# Mutating a minibinder against acetolactate synthase small subunit

The target is the acetolactate synthase small subunit from Bacteria candidate phyla.

Target sequence: MFKIIIATVSNTPGVLNQVSSLLRRRNFNICSLTVAPMIDKNFSKMIINLEEGVDATQVSKHLHKLINVLKVSIYNGDSTDIILHESLFLKVNATRASRAEVLQFGAVYNATIVNLNNKDITFQYSAHPDKIQEFIEIMTTFGIKDVVQSGITAIGK

Starting binder, 90 residues: MKYSFTVSSYDNEDGTINIFLFIIDDDDDDGDIVLASKVTVDKDGKEPATLAMALKKPKLSAELIEKGIKIIQDFIKKNKIPIPPLFSDN

All structures and binding effects here are computed rather than measured, and may be mistaken.

## Variant 1: A49T/T50E/M53Y/N90G

Flagging A49T/T50E/M53Y/N90G: predicted binding is probably far looser than for the starting binder, our reference. In the reference, binder T50 packs against target A36 and P37, and M53, on the same strand, pairs its backbone with target L33. Loop residues A49 and N90 only graze the target. The variant has no reliable pose, so the cause is unclear, though a charged glutamate may suit the nonpolar A36 and P37 poorly.

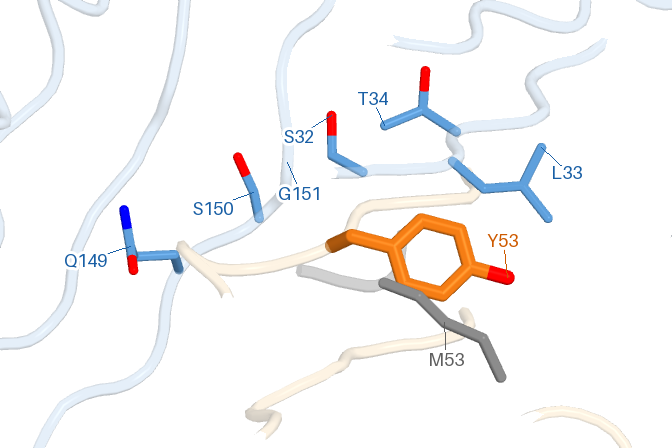
M53Y near target S32, L33 and T34, overlaid on the reference pose, with the old side chain gray, the new one orange and target residues blue. Here and below, any dashes link polar atoms that lie close in one sampled model; the discussion ignores those that don't recur across predictions.

## Variant 2: F22Y/I69Q

Computationally, the binder carrying F22Y/I69Q binds much less favorably than the reference. Binder F22 lies on a strand against target V147 and V148, and I69 reaches from the helix to target L16. Both mutations bring polar groups to hydrocarbon surfaces, which could be costly, but no dependable pose emerges to show it.

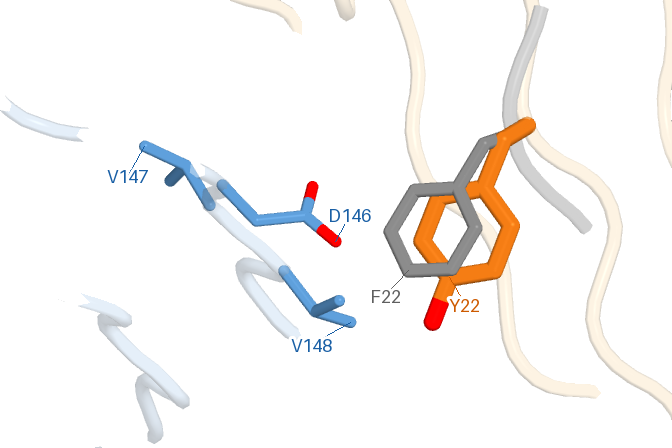
F22Y beside target D146, V147 and V148, overlaid on the reference pose.

## Variant 3: E47D/D89K

My guess, from the prediction, is that E47D/D89K greatly weakens binding. In the binder's loops, E47 forms a salt bridge with target K41 and D89 hydrogen-bonds to target N17. Aspartate keeps the charge at 47, whereas lysine reverses it at 89 and cannot accept a hydrogen bond. That makes D89K the likelier culprit, although the variant's pose is too uncertain to check.

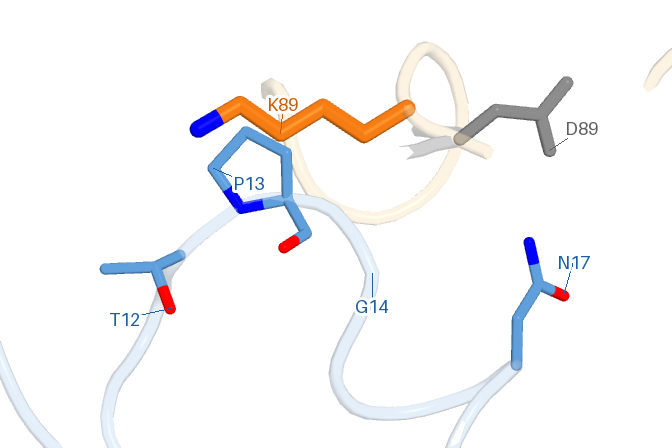
D89K near target P13, G14 and N17, overlaid on the reference pose.

## Variant 4: P48A/K56R/P58N/I65L

Flagging P48A/K56R/P58N/I65L: probably looser than the reference, by prediction. Binder A48 keeps the proline's contact with target P37 but loses K41. In the helix, N58 gives up packing on target C31 and only brushes E51, while R56 finds no lasting partner. L65 adds target S20 and L33 to its contact with I30, though binder S61 stops packing there. Losing the rigid prolines may outweigh these gains.

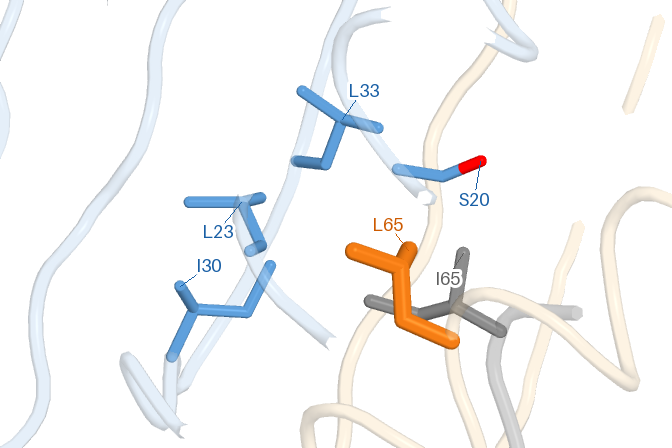
I65L among target S20, L23, I30 and L33.

## Variant 5: K38Q/E47D/Q73R/S88Q

Computationally, the binder carrying K38Q/E47D/Q73R/S88Q binds more favorably than the reference. Binder Q73 hardly reaches target N17, but the longer arginine hydrogen-bonds to it from the helix. D47 preserves the salt bridge with target K41, supporting the suspicion about D89K. Q88 retains the packing on target P13 and the backbone bond to G14, and Q38 just grazes target S150.

The new hydrogen bond is a plausible source of the gain, but no mutation is tested alone. All four carry forward into the new reference.

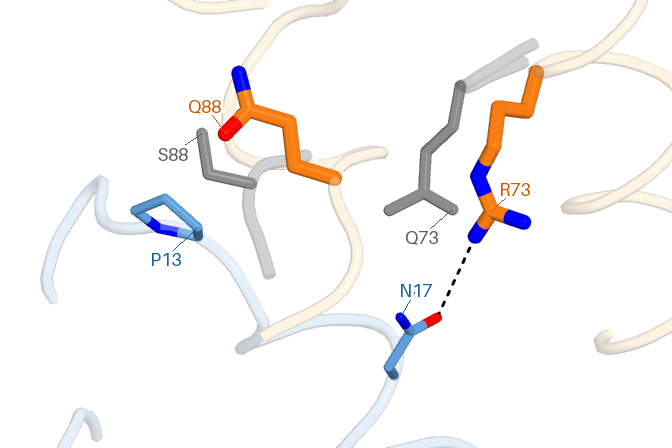
S88Q and Q73R with target P13 and N17.

## Variant 6: I33S/K56S/R73S/L86S

My guess is that I33S/K56S/R73S/L86S weakens binding, as modelled. Serine at binder position 73 is too short to reach target N17, and binder D89 loses its bond to that residue too. In the terminal loop, S86 still touches target L16 but lacks the leucine's contact with V35. Positions 33 and 56 have little contact to lose, so the changes at 73 and 86 are the more likely explanation.

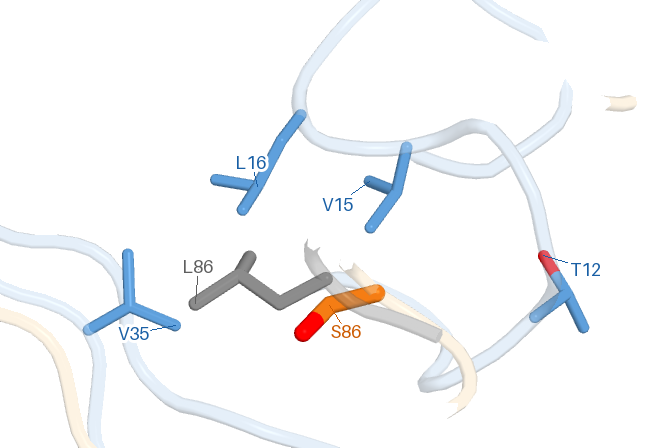
L86S near target V15, L16 and V35.

## Variant 7: L55I/K59R/A62V/E66D

Flagging L55I/K59R/A62V/E66D: probably indistinguishable from the reference in predicted binding. Binder I55 keeps its backbone bond and packing with target C31 and adds I30. Along the helix, D66 retains the salt bridge with target R24 and gains a hydrogen bond to S20. However, R59 loses the lysine's salt bridge with target E51, and V62 touches target R24 but no longer L23. Gains and losses may cancel, and the reference stays unchanged.

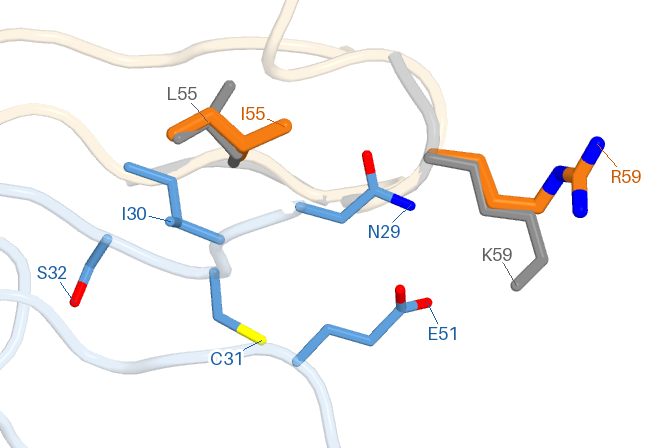
L55I and K59R near target I30, C31 and E51.

## Variant 8: F20Y/F22Y/P48D/S61V

Computationally, the binder carrying F20Y/F22Y/P48D/S61V binds far less favorably than the reference. Neither phenylalanine holds a steady contact in the current reference, while Y20 packs on target V148 and Y22 meets V147 and hydrogen-bonds to D146. The losses lie elsewhere. Binder D48 slips away from target P37 and K41, and V61, lacking serine's hydroxyl, loses both the bond to the target I30 backbone and the packing there. New contacts evidently need not compensate for broken ones.

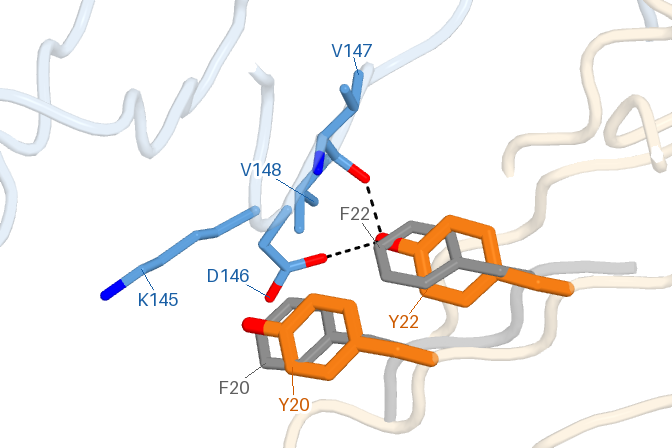
F22Y and F20Y beside target D146, V147 and V148.

## Variant 9: A52I

My guess is that A52I strengthens binding, as the prediction indicates. Binder position 52 sits between L51 and M53, whose backbones pair with a target strand. Alanine touches target S150, whereas isoleucine reaches S87 and F89 on the target's sheet. Binder F22 also gains target V114 and I33 forms a backbone bond to target D146, although T50 loses target A36 and binder D32 comes near the like-charged D146.

This single mutation earns the credit, probably because a larger, strand-favoring hydrophobic side chain fills space against the sheet. It joins the reference.

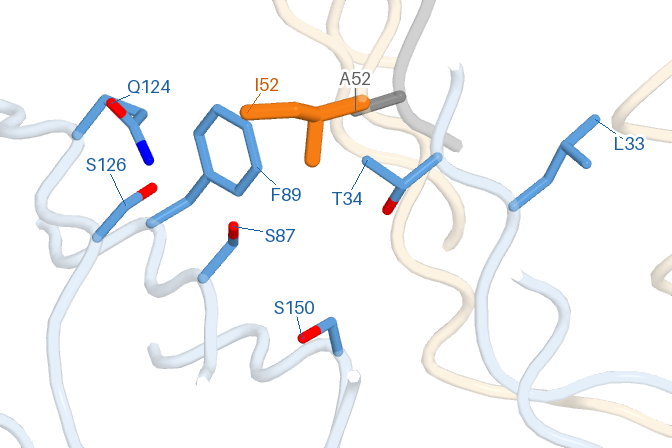
A52I with target S87, F89 and S150.

## Variant 10: F20W/A62G

Flagging F20W/A62G: predicted to be probably tighter than the reference. Binder F20 by now rests on target V114, and the broader tryptophan ring covers T112 as well. G62 gives up alanine's packing on target L23 and R24, while binder P58 gains target I30 and A54 loses target F89. The added aromatic surface is the more obvious benefit, but the two mutations are not separated. Both enter the reference.

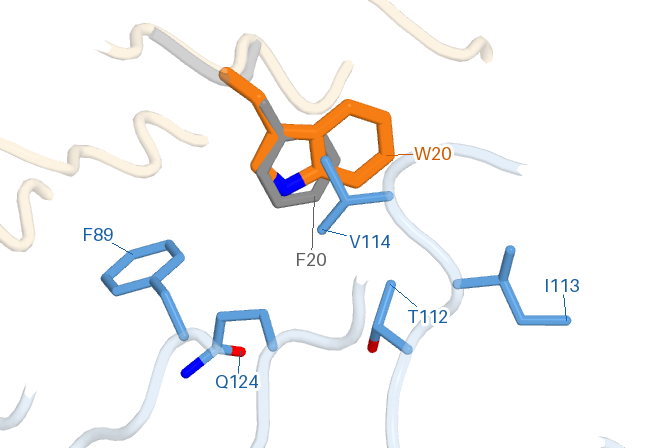
F20W near target F89, T112 and V114.

## Variant 11: S37W/S61H

Computationally, the binder carrying S37W/S61H binds much less favorably than the reference. Binder S37 skims target F89, yet tryptophan there finds no stable contact. H61 loses serine's bond and packing with target I30 and merely brushes N29. Binder W20 and F22 also leave target V114, suggesting that the added bulk shifts the binder. As with valine, replacing S61 removes a small hydrogen-bonding anchor.

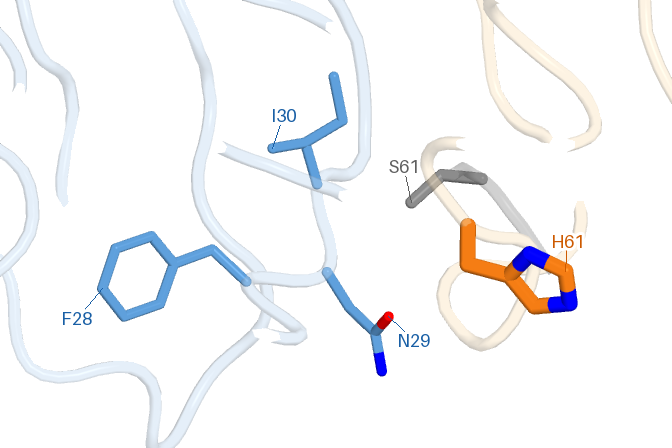
S61H beside target F28, N29 and I30.

## Variant 12: W20F/M53R/A54F/I69L

My guess, given the modelling, is that W20F/M53R/A54F/I69L sharply weakens binding. The variant shrinks the binder ring covering target T112 and V114 and reshapes the side chain on target L16. On the pairing strand, it adds charge at 53, opposite target L33, and bulk at 54, against target S150. Crowding there is conceivable, but without a trustworthy pose the cause remains open.

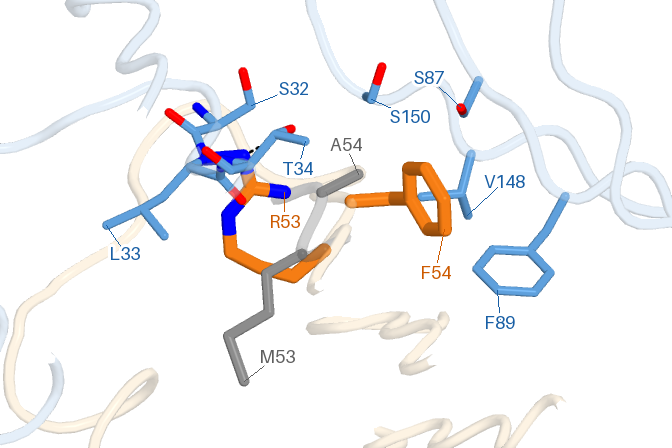
A54F and M53R near target L33, T34 and S150.

## Variant 13: S37G/P48Q/T50I/Q88S

Flagging S37G/P48Q/T50I/Q88S: the prediction is probably far looser binding than the reference. Binder P48 packs on target N11, P37 and K41, while glutamine only skims the latter two. I50 adds target A36 to P37, G37 still grazes target F89, and S88 keeps the contacts with target P13 and G14. Farther away, binder I52 loses target F89 and P58 loses target C31. Losing the proline may unsettle the strand that follows, though these contacts do not fully explain so large a drop.

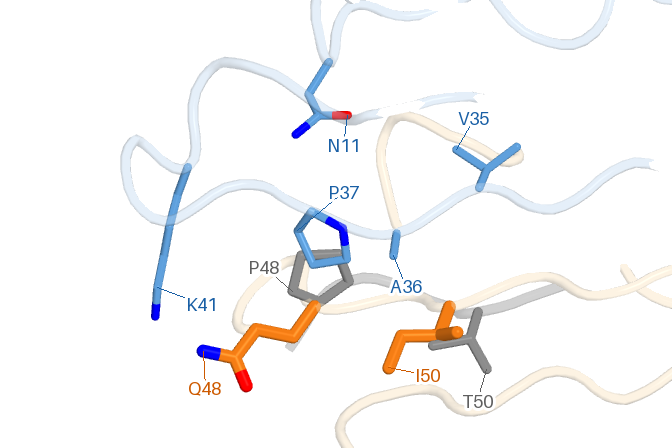
P48Q and T50I near target N11, A36, P37 and K41.

## Variant 14: A54E

Computationally, the binder carrying A54E binds far less favorably than the reference. Binder A54 fits against target S150. Glutamate instead packs on target Q149 and brings its negative charge close to target E86. Binder W20 and F22 lose target V114, and F22 trades target F89 for V148. This mutation alone causes the drop, probably through repulsion and extra bulk, and the bulk would also fit the result with A54F.

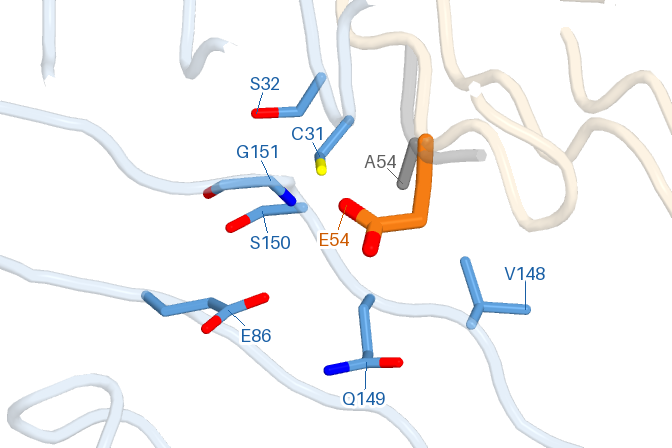
A54E near target E86, Q149 and S150.

## Variant 15: S37D/T50Y/I52E/E63T

My guess from the calculation is that S37D/T50Y/I52E/E63T greatly weakens binding. Binder S37 and E63 scarcely touch the target, but T50 rests on target P37 and I52 on target S87 and F89. No credible pose is found. Putting a charge where isoleucine helped is a natural suspect, though the large tyrosine at 50 could also interfere.

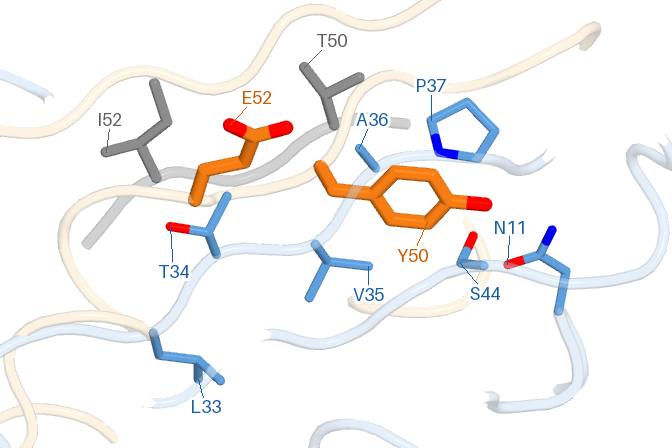
I52E and T50Y near target T34, A36 and P37, overlaid on the reference pose.

## Variant 16: P48L/L55A

Flagging P48L/L55A: probably looser than the reference in the prediction. Binder L48 keeps target N11 and P37 but loses K41. A55 loses both the packing and the backbone bond with target C31, and binder P58 leaves target I30 and C31, although L60 picks up I30. Since the variant with isoleucine at 55 holds level, this end of the strand may need a sizeable hydrophobic side chain.

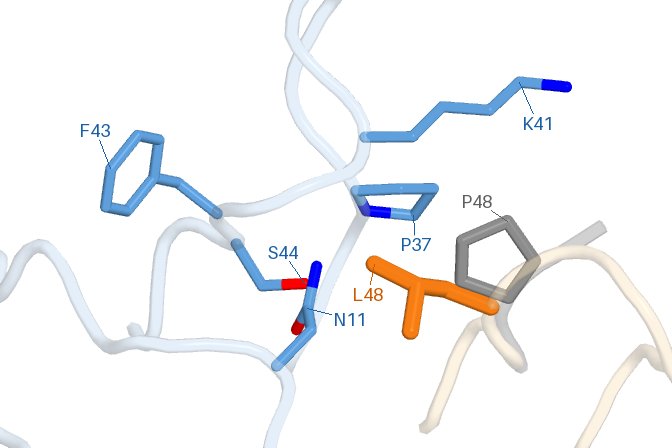
P48L beside target N11, P37 and K41.

## What this target wants from a binder

The best design is variant 10, which carries F20W/K38Q/E47D/A52I/A62G/Q73R/S88Q. It is predicted to bind far better than the start, with a confidently modelled interface.

Final binder: MKYSFTVSSYDNEDGTINIWLFIIDDDDDDGDIVLASQVTVDKDGKDPATLIMALKKPKLSGELIEKGIKIIRDFIKKNKIPIPPLFQDN

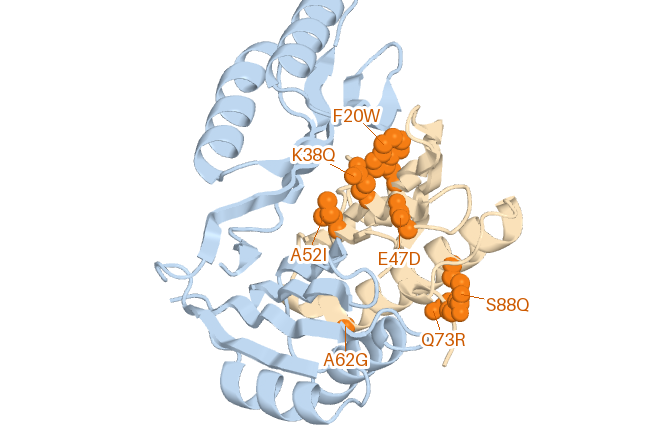
The final complex, with the target pale blue, the binder pale orange and side chains that differ from the start as orange spheres.

The predictions favor a binder strand whose backbone at 51, 53 and 55 pairs with target V35, L33 and C31. Along it, they prefer isoleucine at 52 against target F89, a small uncharged residue at 54, and leucine or isoleucine at 55. Binder W20 and F22 extend the hydrophobic cover to target V114, while L51, I69, L86 and F87 gather around target L16.

Around this core, the models favor proline at binder 48 against target P37, P58 and the small hydroxyl-bearing S61 at target I30, and acidic residues at 47 and 66 facing target K41 and R24. Binder R73 and D89 supply hydrogen bonds to target N17.

The clearest thing to avoid is glutamate at binder 54, near target E86. Charge at 52, lysine at 89, and any tested replacement of P48, T50 or S61 also accompany weaker predicted binding, but only in combination with other mutations, so those cautions are less certain.